# Fitting a minibinder around a tyrosine

A tyrosine, with its broad ring and hydrogen-bonding tip, marked the middle of this binding site. It belonged to a helix-turn-helix type 11 domain-containing protein from Clostridium, here the target of a 71-residue minibinder. All structures and binding effects were computed rather than measured, and may be mistaken.

Target, possibly one domain of the full protein: MVYINSRCKKILEMLLNAEYYTSLKQITEELGVSKRSIYYDICKLNEWLTYYNVSELEIIRGKGIIISKKDKQKINMIVY

Starting binder: QSSLFFLSEKEMELIEKIIDELEKLYKEYKKKGGGDDSEFQKKASEIIKKKAPEKIIQRILRLYVKLLLAQ

Backbone model:
Amino acid sequence: MVYINSRCKKILEMLLNAEYYTSLKQITEELGVSKRSIYYDICKLNEWLTYYNVSELEIIRGKGIIISKKDKQKINMIVY
Amino acid sequence: QSSLFFLSEKEMELIEKIIDELEKLYKEYKKKGGGDDSEFQKKASEIIKKKAPEKIIQRILRLYVKLLLAQ
Repeated sequence: MVYINSRCKKILEMLLNAEYYTSLKQITEELGVSKRSIYYDICKLNEWLTYYNVSELEIIRGKGIIISKKDKQKINMIVY
Repeated sequence: QSSLFFLSEKEMELIEKIIDELEKLYKEYKKKGGGDDSEFQKKASEIIKKKAPEKIIQRILRLYVKLLLAQ
């Protein structure tokens, strides 16, 4: 299994548990991190997803980030 | 083997400088009320293409532009 850090894991958990998009504000407030640092985490998550042949995170204008139901199923098989 | 996402100190400095420019451009876009982002995206793409020679750096910066627009 390819390693991701605890902050990336928390962001991933938020996205997996959401039924809709998760705003950047929700992520920054939940984790106590700056917007500047989040792009590092998203880049790392996208590399991790790509390694496992999962689509990169969908980034939606004016809304935030979402993972499709199909991609959530793939990710759960990797993590569990 | 883990995925490798390595950037040199010089590459990191370049990214941060370009992000500063992109944030200034975004601030101007929001100050005008936002809305249609086509001009912002065009100008952001021009900055990235002109100042970021490597494709991996361009991908990172285009991700950052998407994050700016997603907030």

That tyrosine, Tyr39, shared a target helix with Arg36, Tyr40 and Cys43, near a strand and turn running from Ile59 to Ile65. The binder met this surface mainly with its first and third helices. Each trial edited the best design so far, called the baseline.

## Trial 1

Gln1→His changed the binder's tip, which grazed target Val2, and Glu23→Asp shortened a first-helix residue salt-bridged to target Arg36. Predicted affinity was higher, and both edits entered the baseline. Asp23 kept the bridge, while His1 found no lasting partner. Neither edit could be credited separately.

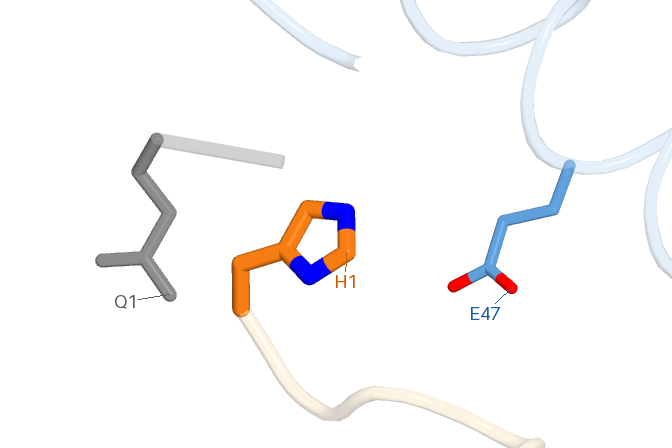
Gln1→His near target Glu47, with the old binder overlaid on the new pose, the old side chain gray, the new one orange and target residues blue. Dashes in these pictures mark polar contacts in a single prediction; the description keeps to bonds found in a majority of the models.

## Trial 2

His1→Glu replaced a residue with no stable contact, while Ala70→Ser altered the end of the third helix, whose backbone hydrogen-bonded to that of target Lys63. The modelled interface deteriorated, and the pair was dropped. Ser70 kept that bond and Glu1 stayed unengaged, leaving the cause unclear.

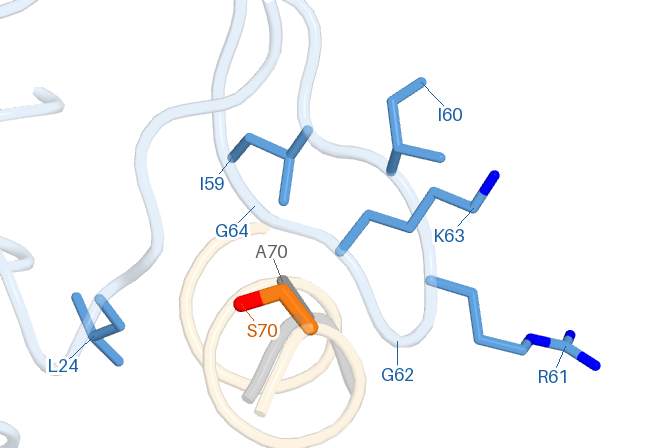
Ala70→Ser beside target Leu24 and Ile59 through Gly64.

## Trial 3

Ala70→Gly removed the methyl group from the residue bonded to target Lys63. This was predicted to be very harmful, with no reliable binding pose. Glycine can make the same backbone bond, but its flexibility may have loosened the helix end that presented it.

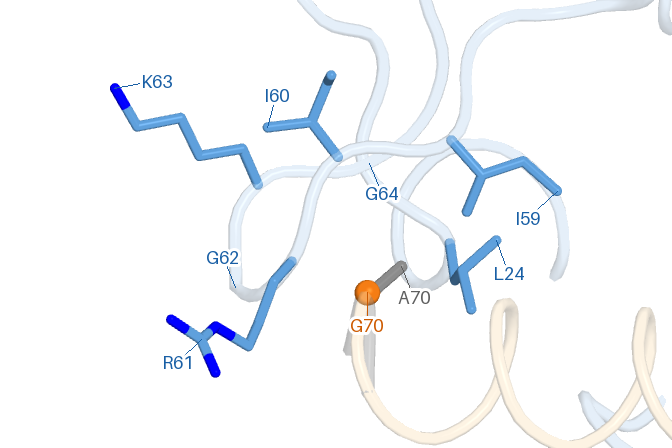
Ala70→Gly overlaid on the earlier pose, beside target Leu24 and Ile59 through Gly64.

## Trial 4

Two first-helix edits came together: Glu16→Arg, at a residue with a salt bridge to target Arg36 and a hydrogen bond to Tyr39, and Ile19→Phe, at one resting against both. Predicted affinity was far lower. Arg16 only brushed Arg36 and Tyr40, and Phe19 traded Tyr39 for Tyr40. Charge repulsion and ring bulk were both plausible causes.

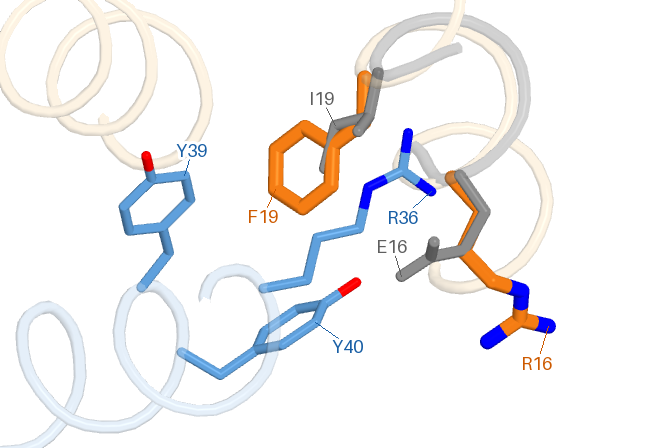
Glu16→Arg and Ile19→Phe with target Arg36, Tyr39 and Tyr40.

## Trial 5

Leu67→Tyr enlarged a third-helix side chain nestled among target Leu24, Tyr39 and Ile59. The edit was expected to hurt badly, and the binder could no longer be placed with confidence. A rigid ring with a polar tip probably fitted this greasy pocket poorly.

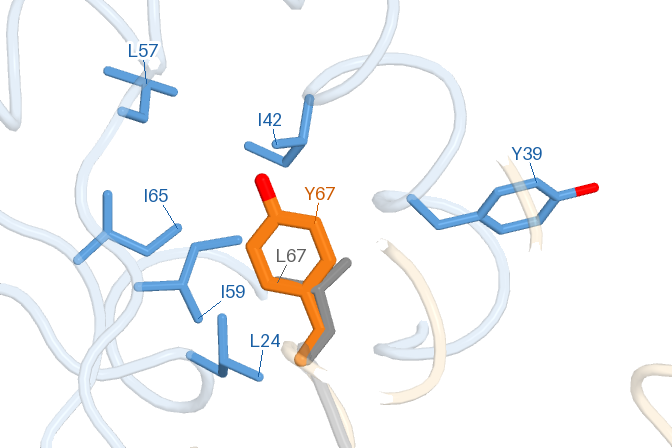
Leu67→Tyr overlaid on the earlier pose, among target Leu24, Tyr39, Ile42 and Ile59.

## Trial 6

Leu4→Met changed a loop residue lying against target Glu47, and Ala70→Phe added a ring at the backbone link to Lys63. The modelled interface deteriorated sharply, leaving no trustworthy pose. Phenylalanine may have crowded the target's turn, though the methionine could also have contributed.

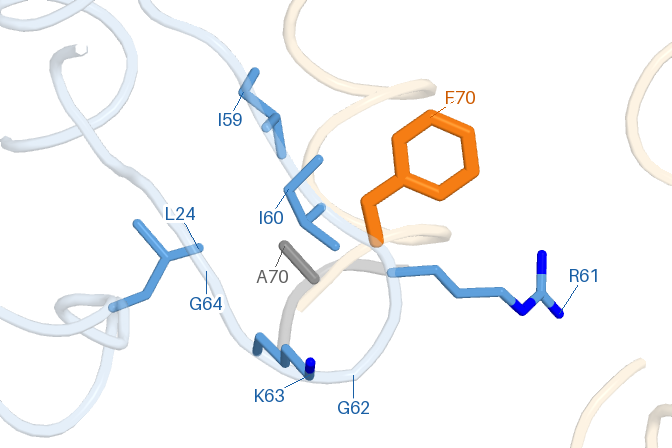
Ala70→Phe beside target Leu24 and Ile59 through Gly64.

## Trial 7

Ile15→Leu moved the branch point of a first-helix side chain touching target Tyr39. Predicted affinity was lower, so isoleucine stayed. Leu15 still reached Tyr39, and the contacts offered no explanation.

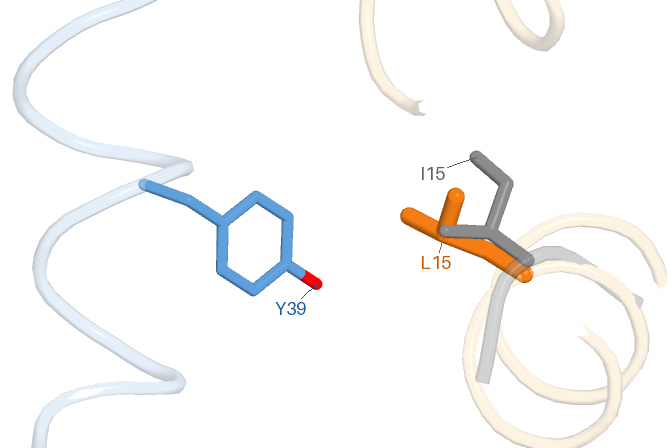
Ile15→Leu next to target Tyr39.

## Trial 8

Ile15→Lys put a charge where the binder touched target Tyr39, and Leu67→Gln put an amide among Leu24, Tyr39 and Ile59. Together they were predicted to be very harmful, and no dependable pose emerged. Burying polar groups costs them their bonds to water, a penalty either edit might have paid.

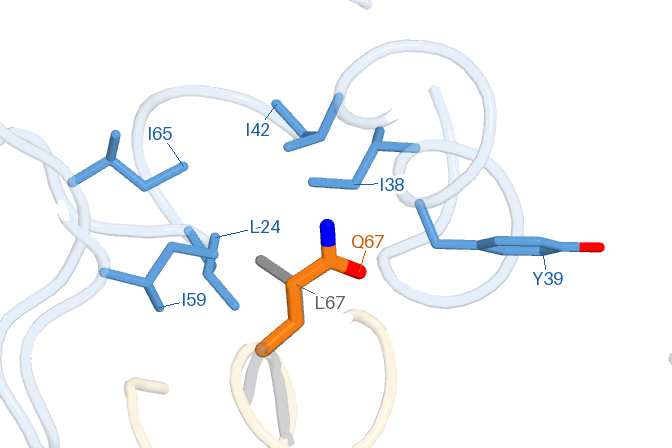
Leu67→Gln overlaid on the earlier pose, among target Leu24, Tyr39, Ile42 and Ile59.

## Trial 9

In the third helix, Lys66→Arg changed a residue lying on target Ile59, and Leu69→Ile one whose backbone bonded to Gly62. Predicted affinity was much lower, and the binder's placement became uncertain. Either arginine's wider head or isoleucine's branch near the backbone could have disturbed this end of the helix.

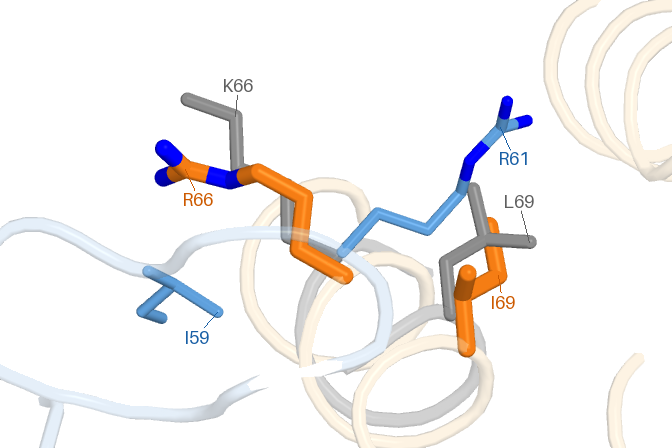
Lys66→Arg and Leu69→Ile near target Ile59 and Arg61.

## Trial 10

Ser3→Thr altered a loop residue that skimmed target Glu47, while Leu67→Ala trimmed the side chain between Leu24, Tyr39 and Ile59. The pair was expected to hurt greatly and gave no convincing pose. An underfilled pocket seemed the likelier cause, although Ala67 was never tested alone.

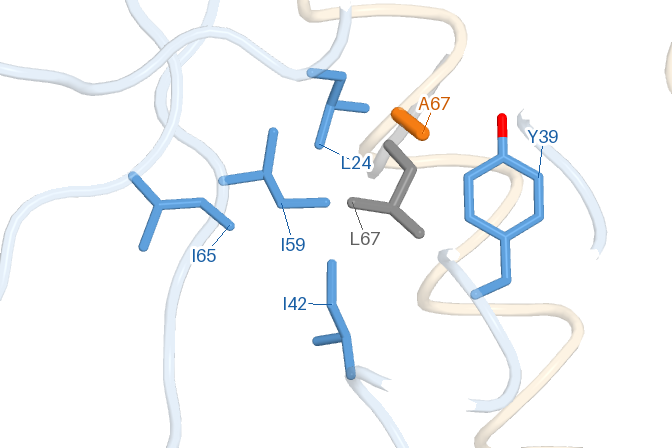
Leu67→Ala among target Leu24, Tyr39, Ile42, Ile59 and Ile65.

## Trial 11

Ile19→Leu reshaped the side chain resting on target Arg36 and Tyr39. The modelled interface improved, and Leu19 joined the baseline. It kept both partners while its neighbors shifted: binder Glu16 moved its hydrogen bond from Tyr39 to Tyr40, and Ile15 let go of Tyr39. Binder Leu63 now met that ring, and Ile60 gained a backbone bond to Tyr39. Leucine's shape apparently let the helices settle better around the tyrosine.

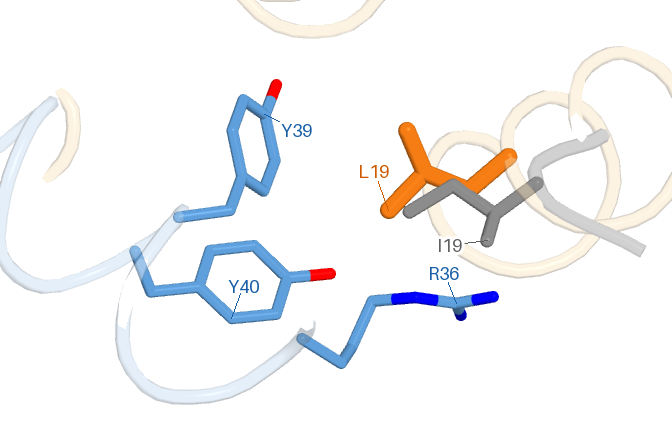
Ile19→Leu with target Arg36, Tyr39 and Tyr40.

## Trial 12

Leu19→Met placed an unbranched chain at the same contact with target Arg36 and Tyr39. Predicted affinity was far lower. Met19 touched both residues too, so the loss perhaps reflected a looser fit or the cost of ordering a flexible chain.

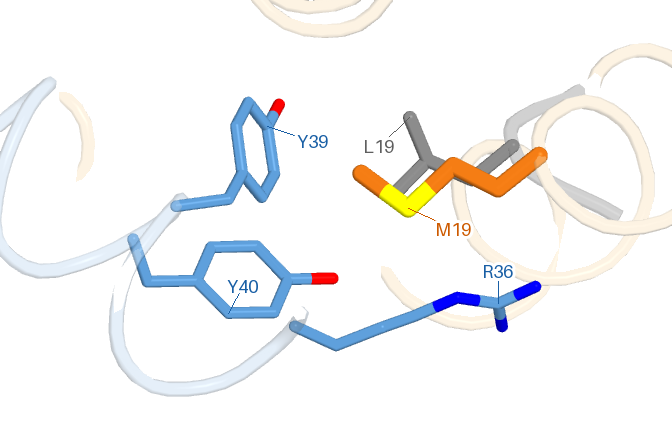
Leu19→Met with target Arg36, Tyr39 and Tyr40.

## Trial 13

Phe5→Ala removed a ring from the binder's opening loop, where it leaned on target Lys44. The edit was predicted to be harmless but offered no clear gain, so the baseline stood. Ala5 made no lasting contact, while binder Leu63 picked up target Ile42. The ring seemed dispensable.

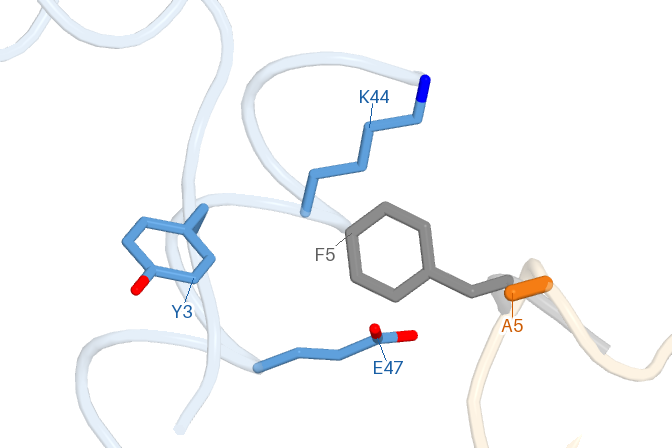
Phe5→Ala near target Tyr3, Lys44 and Glu47.

## Trial 14

Leu19→Phe brought an aromatic ring to the position against target Arg36 and Tyr39, this time alone. The modelled interface deteriorated severely. Phe19 kept those partners and added Tyr40, but binder Ile60 shifted off Cys43 and against Tyr39. The extra bulk may have unseated the third helix.

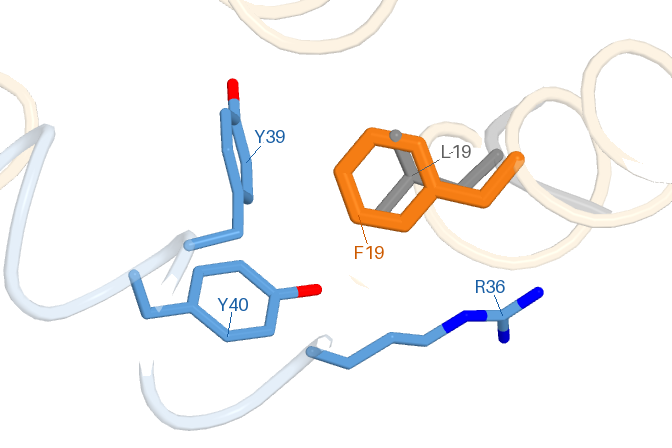
Leu19→Phe with target Arg36, Tyr39 and Tyr40.

## Trial 15

Glu16→Trp replaced the acid that paired with target Arg36 and hydrogen-bonded to Tyr40. It was predicted to be very harmful. Trp16 lay against Arg36, but both polar links vanished, as did binder Ile60's contact with Cys43. Packing on the arginine was apparently a poor substitute for matching its charge.

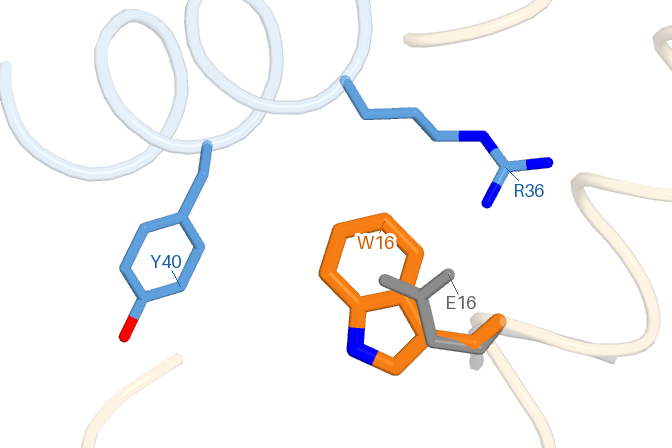
Glu16→Trp with target Arg36 and Tyr40.

## Trial 16

Phe5→Arg changed the loop residue on target Lys44, and Tyr64→Met a third-helix residue against Tyr39. Predicted affinity was about the same, and neither was adopted. Arg5 only grazed Glu47, while Met64 reached both Tyr39 and Tyr40. Binder Leu68 gained contact with Tyr39 as Leu63 lost it, so gains and losses may have cancelled.

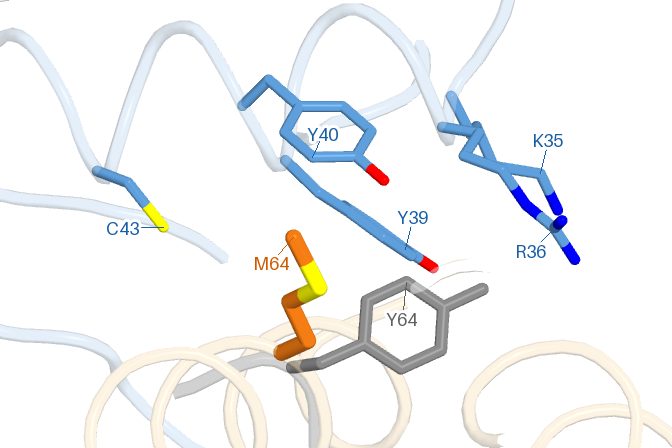
Tyr64→Met near target Arg36, Tyr39, Tyr40 and Cys43.

## Trial 17

Ile15→Met lengthened a residue that by now only brushed target Tyr40. The change was expected to hurt considerably. Met15 made just glancing contact with Tyr39 and Tyr40, too little to explain the drop. Since leucine had also fared worse, isoleucine may have supported the binder's own packing.

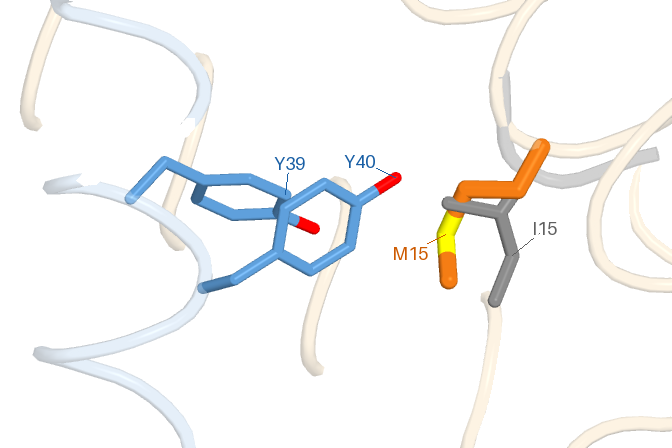
Ile15→Met near target Tyr39 and Tyr40.

## Trial 18

Phe5→Ala again removed the ring on target Lys44, now alongside Ile60→Met, at a third-helix residue that touched Cys43 and made a backbone bond to Tyr39. The combination was predicted to be helpful and became the baseline. Met60 kept both contacts, Ala5 had no stable partner, and binder Leu63 gained Ile42. Because Ala5 alone had been neutral, methionine probably supplied the benefit, perhaps by molding more closely to Cys43.

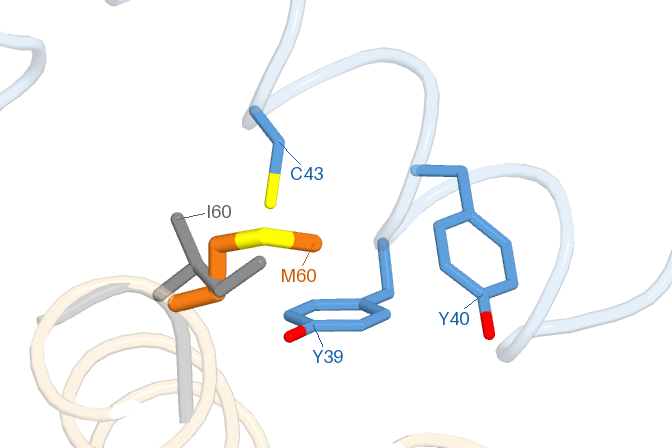
Ile60→Met with target Tyr39, Tyr40 and Cys43.

## Trial 19

Leu19→Ile restored the original residue against target Arg36 and Tyr39, and Ala70→Ile enlarged the one bonded to Lys63. Predicted affinity was lower, and both were set aside. Ile19 kept its partners. Ile70 pressed against Ile59, Arg61, Gly64 and Ile65 but lost the Lys63 bond, and the binder's hydrogen bonds to Glu47 and from Tyr29 to Arg61 disappeared. Isoleucine had already trailed leucine at position 19, so Ile70's share was uncertain.

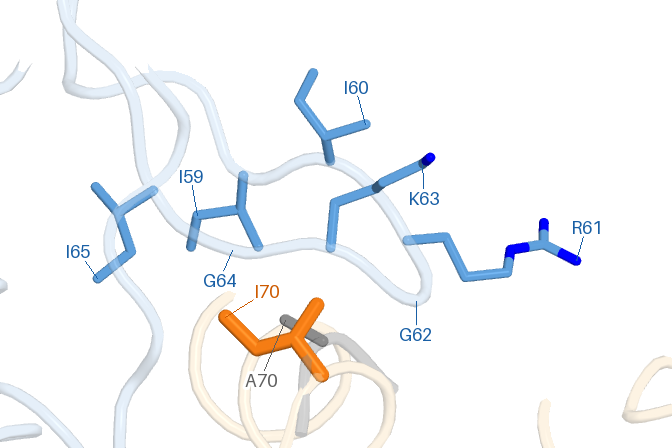
Ala70→Ile beside target Ile59 through Ile65.

## What the target wants from a binder

The best design came from trial 18 and carried Gln1→His, Phe5→Ala, Ile19→Leu, Glu23→Asp and Ile60→Met. Its modelled interface was confident and far better than the starting one.

Final binder: HSSLAFLSEKEMELIEKILDELDKLYKEYKKKGGGDDSEFQKKASEIIKKKAPEKIIQRMLRLYVKLLLAQ

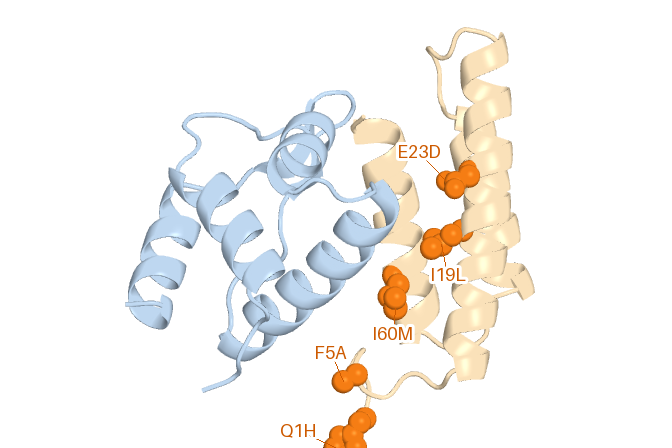
The final complex, with the target pale blue, the binder pale orange and side chains changed from the start as orange spheres.

The predictions favored well-fitted nonpolar side chains around target Tyr39 and Cys43: leucine at binder positions 19 and 67, isoleucine at nearby 15, and probably methionine at 60. Binder Leu63 also lay across this patch, though it was never varied. Around target Arg36 they favored acids, with binder Glu16, Asp20 and Asp23 forming salt bridges, of which Glu16 had the most direct support.

At the target's turn, the preferred designs kept backbone bonds from binder Leu69 and Ala70 to Gly62 and Lys63, and no design replacing that alanine matched its baseline. Position 5 was forgiving, and 64 appeared to accept methionine. The predictions argued against glycine at 70, tyrosine at 67, methionine at 15 or 19, phenylalanine at 19, and giving up the acid at 16, even when a larger replacement touched more of the target.